Interviewer: The target is an N-acetyltransferase domain-containing protein, with this sequence: MLKDIIIRTFQKEDLEQVLQLFYETVHTVNAKDYNVLQLQAWAPDRLDRERWLESLEKNICYVADYKGVIVGFGDYNDEHYVDRLFTHKGYQGKGIASYILQKLEKEAVKLQHREIYTETSITAKPFFERNGYICLKEQKKQHNGQIFINYVMKKIAFS

The starting design is a 65-residue minibinder: MELDLNEEISREDLDDFLQENFGLGYRAYKYIIRQGKESYTVAEIKEYIRRYKEEKGPYYDSLMV

The two are predicted to dock like this:
């Protein structure tokens, strides 16, 4: 991971960068595995800013801050899910997502959550496998008029 | 959707039933099986889907990393 990256708690002032990061990463990084209609359904041009802020503030959420630029974020909810985990399109492959995931998993352990779940894109599945997640099943979900193949994955978390 | 409301779907078949008939994934399945029954009528399933969507909203249903 780059030396000057700081992992810290999400603040509401981070919202615009987080939304832009999500949009751009989905439309570039995930484009190799999903078609343009699926990408638009997943990350539409107009995201619901109020609902995003509400969920990011409700969940345990970390951002990766590189000299004032948000280069990654992830959150963990009260249903035992890693809900979101995204890295800036220009900062892929630098250990950022792994570092955020480790912090989220430590929080899950503090909450006495024995099992941690996520639903991964085709793109992210290998990353979660390398981080000790096991694929429980492939599934097809409908979202905003499109069907997505994704993967239910689980990790046993122990303190 | 011309589902028989009285048909019973076992817990074992429920996940596939939700995917095939409602486009819903594993999180919806986990939400419904919290009720602890070994089978559910289609009418019950539709009511639990309504509650699930109300509680989680569209963005929770799209949880994918």
């Amino acid at each position: 991971m780059l030396k000057d990256i700081i992992i810290r708690t999400f603040q509401k002032e981070d919202l615009e960068q987080v939304l832009q990061l999500f949009y751009e990463t989905v439309h570039t990084v995930n484009a190799k595995d999903y078609n343009v209609l699926q990408l638009q359904a997943w990350a539409p041009d107009r995201l619901d800013r109020e609902r995003w802020l509400e969920s990011l503030e409700k969940n345990i959420c970390y951002v990766a801050d590189y000299k004032g630029v948000i280069v990654g974020f992830g959150d963990y909810n009260d249903e035992h899910y890693v809900d979101r985990l995204f890295t800036h399109k220009g900062y892929q492959g630098k250990g950022i997502a792994s570092y955020i995931l480790q912090k989220l998993e430590k929080e899950a352990v503090k909450l006495q959550h024995r099992e941690i779940y996520t639903e991964t894109s085709i793109t992210a599945k290998p990353f979660f496998e390398r981080n000790g997640y096991i694929c429980l099943k492939e599934q097809k979900k409908q979202h905003n008029g499109q069907i997505f193949i994704n993967y239910v994955m689980k990790k046993i978390a122990f303190s | 959707m011309e589902l028989d409301l009285n048909e019973e779907i076992s817990r074992e078949d429920l996940d596939d039933f939700l995917q095939e008939n409602f486009g819903l994934g594993y999180r919806a399945y986990k939400y419904i099986i919290r009720q602890g029954k070994e089978s559910y009528t289609v009418a019950e399933i539709k009511e639990y889907i309504r509650r699930y969507k109300e509680e989680k909203g569209p963005y929770y249903d799209s949880l994918m990393v």

Where do they meet?

Designer: The binder's first two helices face the target's strands around Tyr117 and Lys137 to Gln142, and reach its Glu79 and Asp83. The binder's tail ends with Met64 among the target's Tyr34, Trp42 and Phe148, and Val65 against its Leu85 and Phe128. Every structure, gain and loss here is a computational estimate, not a measurement.

Interviewer: Each trial mutates the best design so far, the template. What happens with G25S, Y26V and L63P?

Designer: They bring a large predicted loss, with no reliable pose. In the template, Tyr26 rests on the target's Tyr117 and Val152, Leu63 on its Asp83, and Gly25 hardly makes contact. Valine shortens one side chain and proline constrains the tail, but the cause can't be singled out.

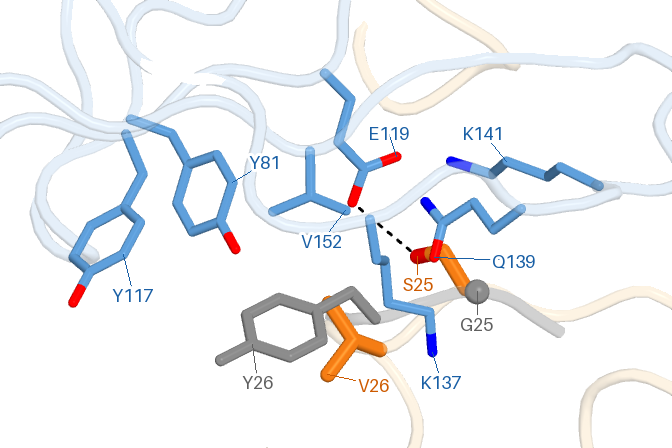
Y26V and G25S near the target's Tyr117, Gln139 and Val152, with old side chains gray, new ones orange and target residues blue. Each close-up shows one of several predicted models, with close polar atoms joined by dashes; the description keeps to bonds found in a majority of the models.

Interviewer: What about R27Q, M64Y and V65Q?

Designer: The set is predicted to be harmful, and the pose shifts. Gln27 lacks arginine's salt bridges to the target's Glu79 and Asp83. Tyr64 leaves methionine's largely aromatic pocket, and Gln65 keeps none of valine's packing or backbone hydrogen bonds. Losing both charge pairing and the tail's grip probably contributes.

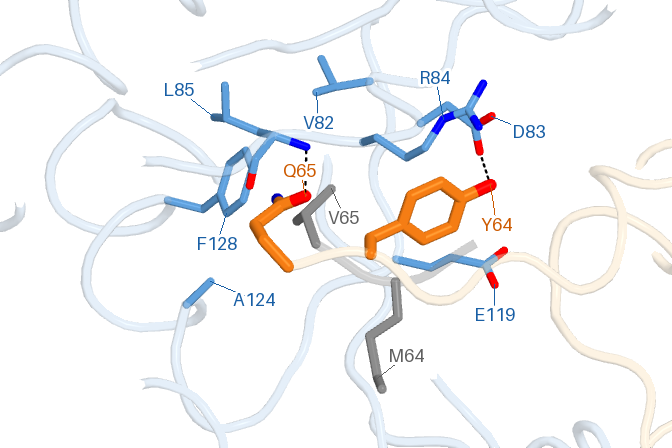
V65Q and M64Y with the target's Arg84, Leu85 and Phe128.

Interviewer: And Q19L, K30A and Y60R?

Designer: These are predicted to be very harmful, leaving the binder's placement uncertain. Gln19 hydrogen-bonds to the backbone of the target's Lys140, which leucine's side chain cannot do. Lys30 and Tyr60 only graze the target, so the contacts don't account for a loss this large.

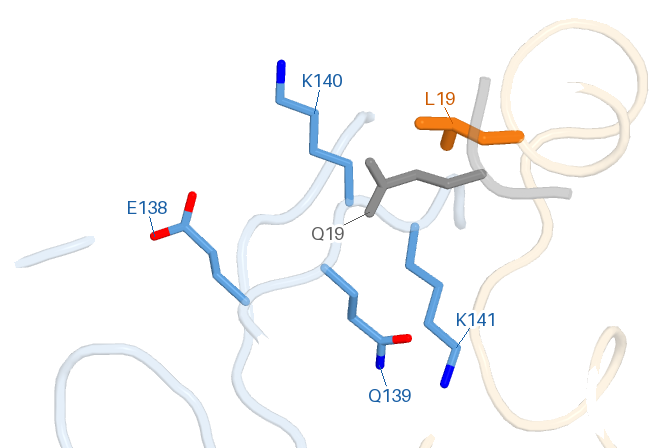
Q19L beside the target's Gln139 and Lys140.

Interviewer: How do G25N and Y59W fare?

Designer: The prediction is a loss. Asn25 settles against the target's Lys141, and Trp59 lies on its Arg51 as tyrosine does. However, the binder's Gly23 loses its backbone hydrogen bond to the target's Gln142. Replacing a flexible glycine nearby may disturb that loop.

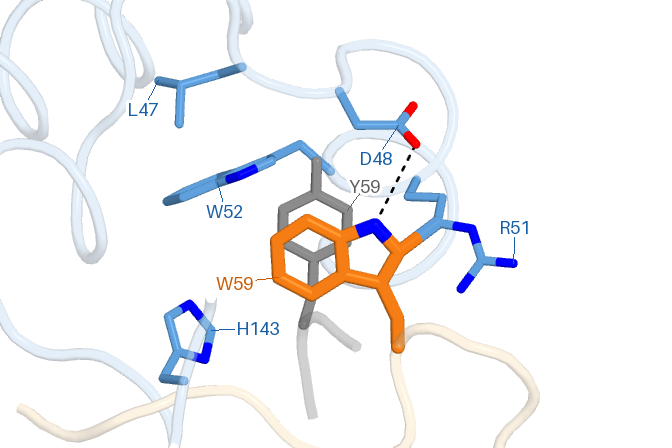
Y59W near the target's Asp48, Arg51 and Trp52.

Interviewer: What do Q19P, Y31W and R34K do?

Designer: Together they are predicted to be helpful, and they enter the template. Lys34 forms a salt bridge with the target's Glu79, which arginine only brushes, and the binder's Arg27 switches its bridge from Glu79 to the target's Glu119. Trp31 makes little contact, and Pro19 gives up glutamine's packing and hydrogen bond. Better charge pairing may outweigh that sacrifice.

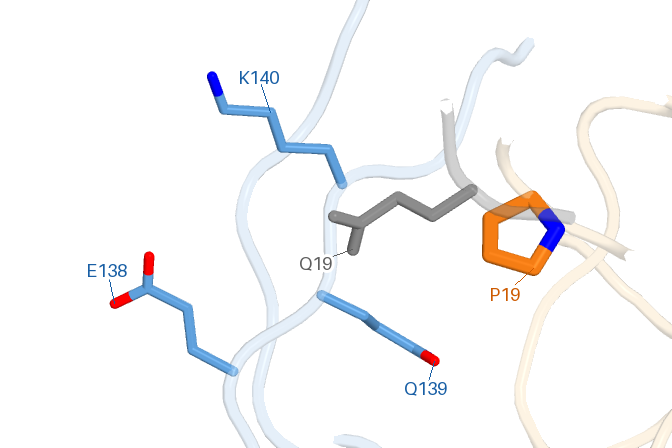
Q19P beside the target's Glu138, Gln139 and Lys140.

Interviewer: What comes of S62A and L63R?

Designer: A predicted gain, so both are carried forward. Leu63 merely leans on the target's Asp83 and Arg84, whereas Arg63 forms a salt bridge with Asp83 and hydrogen-bonds to the target's Ser55. Ala62 still packs against the target's His143, without serine's hydrogen bond. Arginine plausibly suits this polar spot despite the like charge of Arg84, though the mutations aren't tested apart.

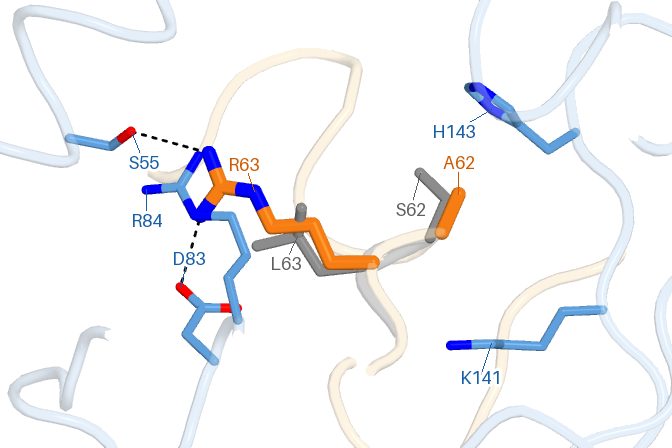
L63R and S62A with the target's Ser55, Asp83, Arg84 and His143.

Interviewer: How about Y26W, K30A and E55M?

Designer: That combination is predicted to be harmful. Trp26 stays on the target's Tyr117 and Val152 and hydrogen-bonds to its Tyr81, but loses contact with its Lys137 and the backbone bond to its Gln139. Ala30 gives up lysine's packing on Tyr81 and Tyr117. Met55 removes a negative charge near the target's Glu79, which apparently doesn't compensate.

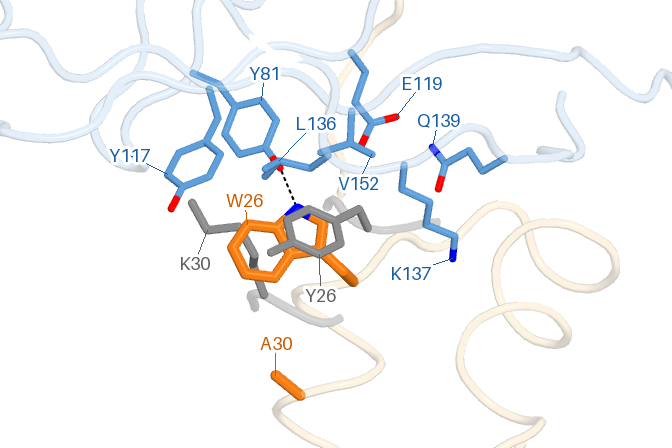
Y26W and K30A near the target's Tyr81, Tyr117 and Val152.

Interviewer: And P19L, K56L and P58M?

Designer: They are predicted to be harmless, with no real change, so the template stays. Leu19, like proline, hardly reaches the target. Leu56 drops the salt bridges to the target's Asp78 and Glu79, and Met58 leaves its Arg51. Possibly these contacts matter little, or a new bridge from the binder's Asp61 to the target's Lys141 offsets them.

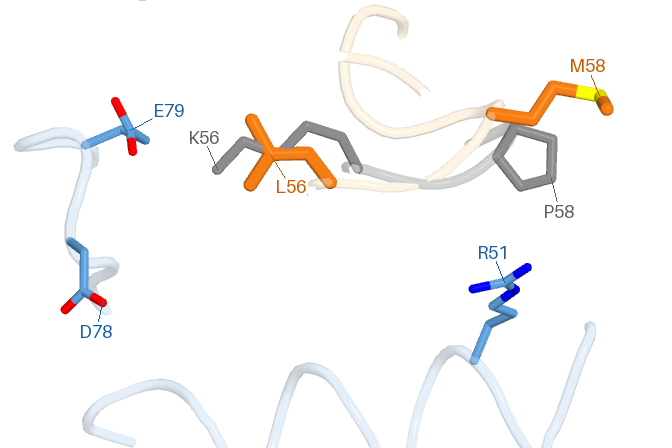
K56L and P58M with the target's Arg51, Asp78 and Glu79.

Interviewer: What is the outcome for R27S, K30Y and A62L?

Designer: The predicted loss is large, and the binder moves. Ser27 hydrogen-bonds to the target's Glu79 but cannot replace arginine's bridges to its Asp83 and Glu119. Tyr30 finds no lasting partner, while Leu62 adds packing on the target's Trp42 and Lys141. Stripping the second helix of its long, positive side chains may be what unseats it.

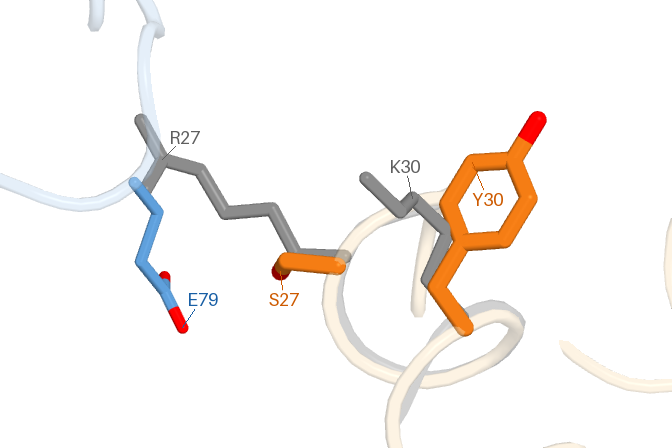
R27S and K30Y near the target's Glu79, with the old binder laid onto the new pose.

Interviewer: What about P58Y and Y59R?

Designer: This pair is predicted to be harmful. The old residues both rest on the target's Arg51. Tyr58 instead reaches the target's Ser55, Lys58 and Asn59, and Arg59 pairs with its Asp78. The price may lie elsewhere, since the binder's Arg27 loses its bridge to the target's Asp83, and both Tyr26 and Arg27 lose backbone hydrogen bonds.

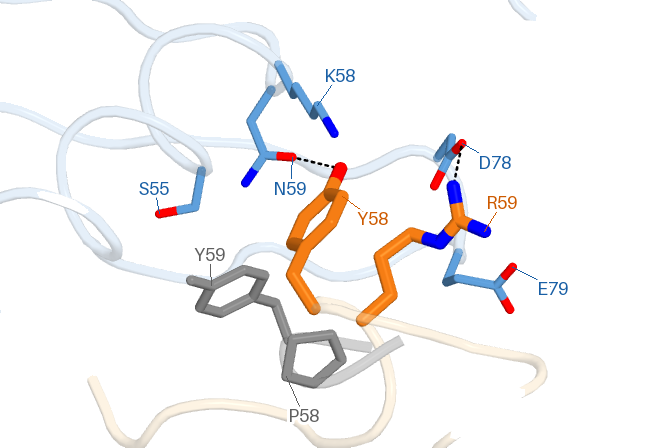
Y59R and P58Y with the target's Ser55, Lys58 and Asp78, the old binder laid onto the new pose.

Interviewer: How do G23H, Y26H and D61W turn out?

Designer: They are predicted to be very harmful. All three positions keep their backbone hydrogen bonds, but the smaller His26 retains only Val152 of tyrosine's packing partners on the target. The binder's Lys30 also leaves the target's Tyr117. Uncovering that ring may hurt, as may replacing a loop glycine.

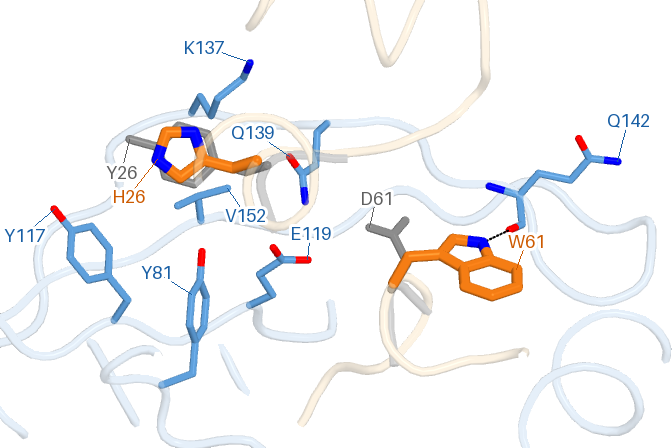
Y26H and D61W near the target's Tyr117, Gln142 and Val152.

Interviewer: And D16E, K30G and V65F?

Designer: Here the prediction is a loss. Phe65 abandons valine's pocket at the target's Leu85 and Phe128 for its Tyr34, Trp42 and Phe148, and the binder's Met64 loses Tyr34. The ring may be intruding on methionine's space. Gly30 sheds lysine's packing and could weaken the helix, while Glu16 has no stable contact.

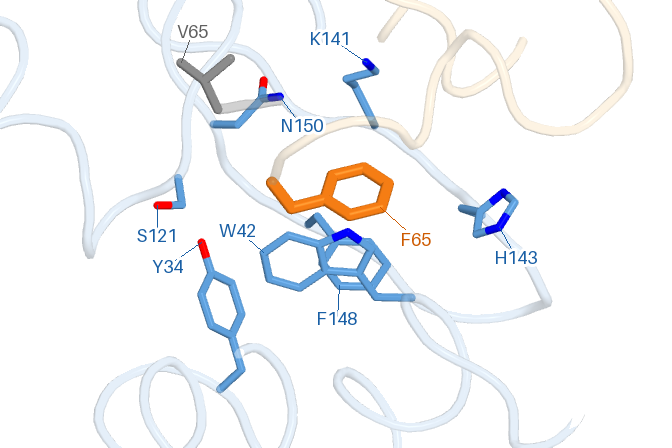
V65F among the target's Tyr34, Trp42 and Phe148, with the old binder laid onto the new pose.

Interviewer: What happens with K30E, K56A and R63N?

Designer: A large loss is predicted. Glu30 and Ala56 lose hold of the target, and Asn63 hydrogen-bonds to its Asp83 in place of arginine's salt bridge. The binder's Arg27 also loses its bridge to Asp83. Removing this much positive charge probably suits the acidic patch poorly.

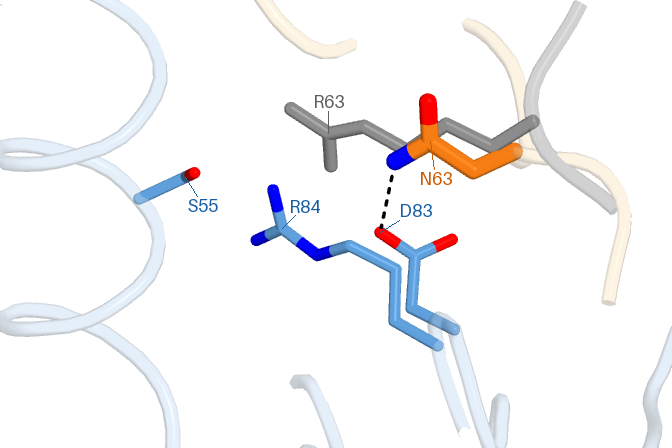
R63N with the target's Ser55, Asp83 and Arg84.

Interviewer: What does D15N do alone?

Designer: It is predicted to be very harmful. Asn15 still packs against and hydrogen-bonds to the target's Lys137, but the salt bridge is gone. Further along, the binder's Tyr26 and Arg27 lose backbone bonds to the target's Gln139 and Glu119. Since the side chains are nearly the same shape, I infer that the charge helps position the binder.

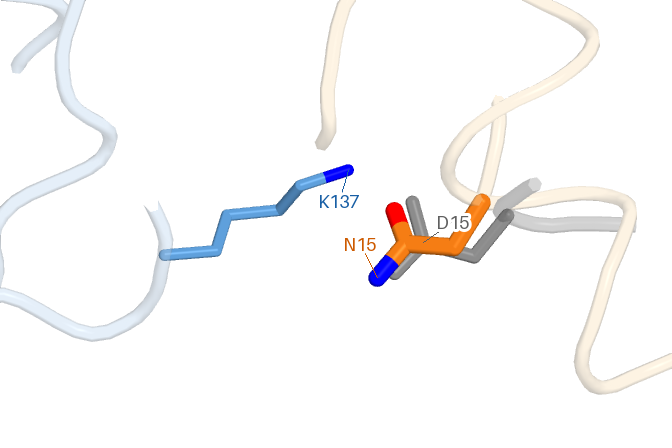
D15N beside the target's Lys137.

Interviewer: And Y26K?

Designer: That gives a predicted loss. Lys26 keeps the backbone bond to the target's Gln139 and touches its Val152, but no longer packs on its Tyr117 or Lys137. A flexible, charged chain seems a poor substitute for tyrosine's flat ring on this surface.

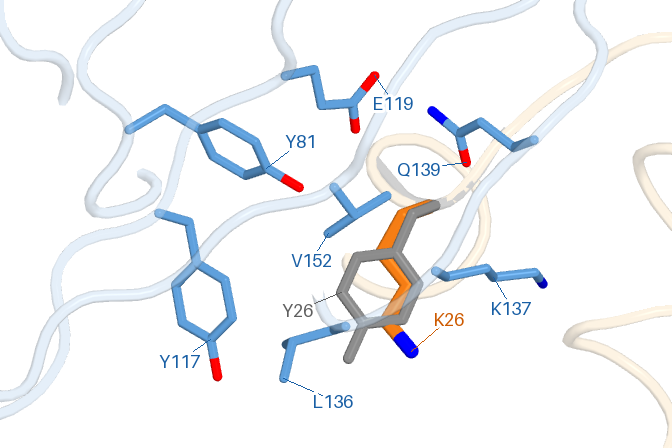
Y26K near the target's Tyr117, Lys137 and Val152.

Interviewer: How do D16L, L24V and R27M fare?

Designer: They are predicted to be very harmful. Positions 16 and 24 make little contact before or after. Met27 preserves arginine's packing on the target's Tyr81 and Glu119 but forms no salt bridges, and the binder's Lys30 loses its packing. This suggests that length alone is insufficient at 27, though the other mutations may contribute.

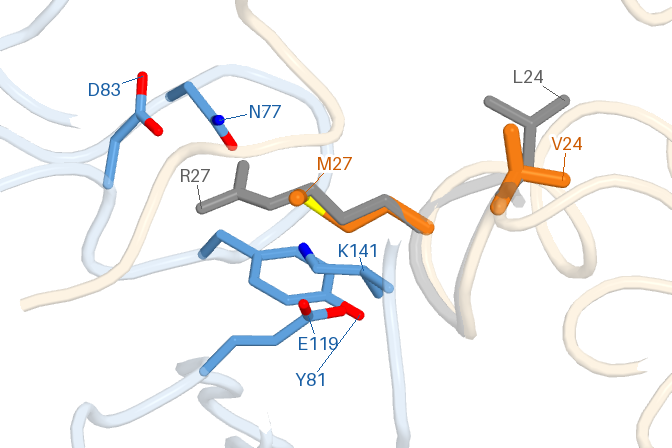
R27M and L24V with the target's Tyr81, Asp83, Glu119 and Lys141.

Interviewer: What about V65F by itself?

Designer: The predicted loss is large. This time the ring stays by the target's Leu85 and Phe128 and reaches its Phe86, but valine's packing on its Arg84 and Thr120 and backbone bond to its Glu119 disappear. Both placements of phenylalanine suggest it is too bulky to sit as valine does.

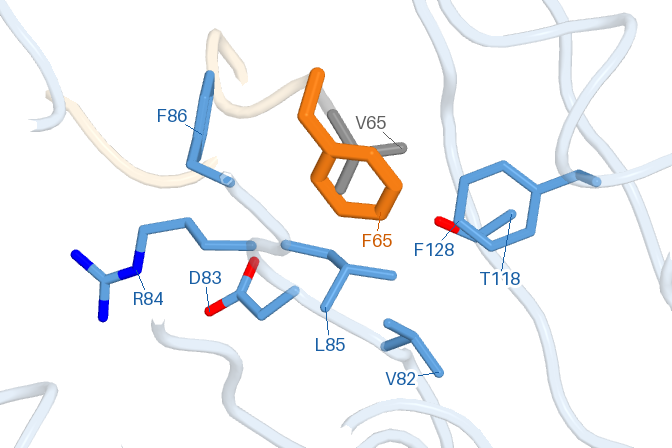
V65F near the target's Arg84, Leu85, Phe86 and Phe128.

Interviewer: And P19Q?

Designer: It is predicted to be helpful and joins the template. Proline only skims the target's Lys140, while the restored glutamine packs on its Gln139 and Lys140 and hydrogen-bonds to the Lys140 backbone. Glutamine also suits a helix better. The earlier gain with Q19P therefore probably comes from Y31W, R34K or both.

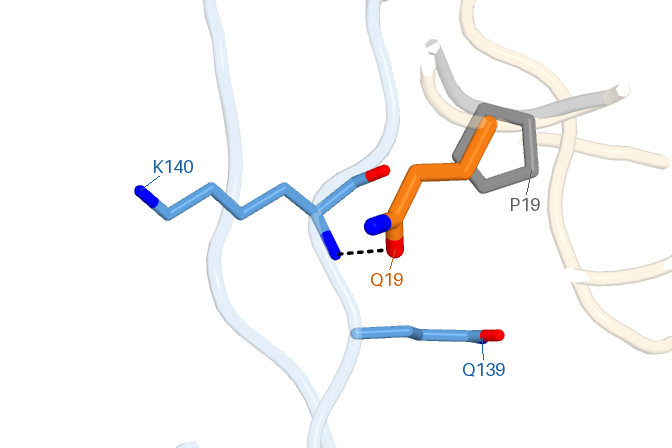
P19Q beside the target's Gln139 and Lys140.

Interviewer: What do D16N, Q19R and K34L give?

Designer: A predicted loss. In this template Asp16 forms a salt bridge with the target's Lys137, which Asn16 cannot. Arg19 trades glutamine's contacts for a like charge near that same lysine, and Leu34 touches the target's Glu79 without pairing with it. All three appear to worsen the charge match.

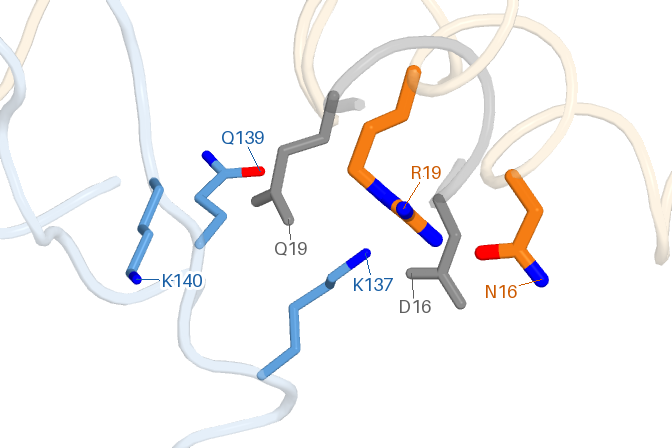
Q19R and D16N near the target's Lys137, Gln139 and Lys140.

Interviewer: Which design comes out best overall?

Designer: The one carrying Y31W, R34K, S62A and L63R, with the original Gln19. It shows a large predicted gain over the start and a confidently modelled interface. Its sequence is: MELDLNEEISREDLDDFLQENFGLGYRAYKWIIKQGKESYTVAEIKEYIRRYKEEKGPYYDARMV

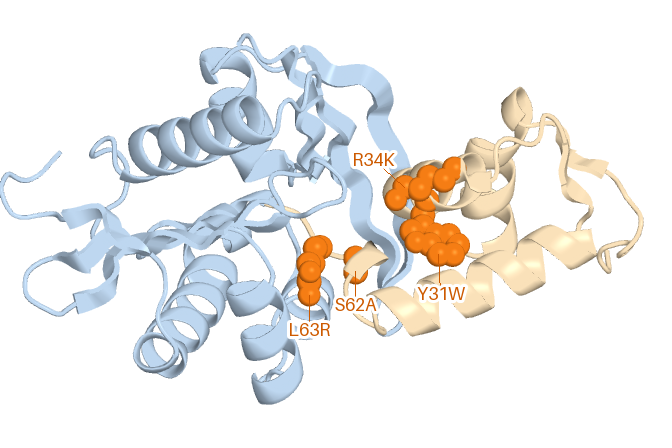
The final complex, with the target pale blue, the binder pale orange and side chains that differ from the start as orange spheres.

Interviewer: So what does this target want from a binder?

Designer: The predictions favor a negative charge at binder position 15, facing the target's Lys137, and glutamine at 19 to reach its Lys140 backbone. They favor tyrosine at 26 over the target's Tyr117 and Val152, and compact valine at 65, where the binder's backbone bonds to the target's Glu119 and Ser121. Each preference has support from a single mutation.

Less directly, they favor Arg27, Lys34 and Arg63 against the target's acidic Glu79, Asp83 and Glu119, along with Lys30 on its Tyr81 and Tyr117 and Met64 in its aromatic pocket. Positions 56 and 58 look more tolerant. The predictions argue against neutralizing position 15, removing the ring at 26, putting a bulky ring at 65 or stripping positive charge opposite the acidic patch. New contacts at the edges seem a poor trade when the backbone hydrogen bonds of binder residues 23, 26 and 27 are lost.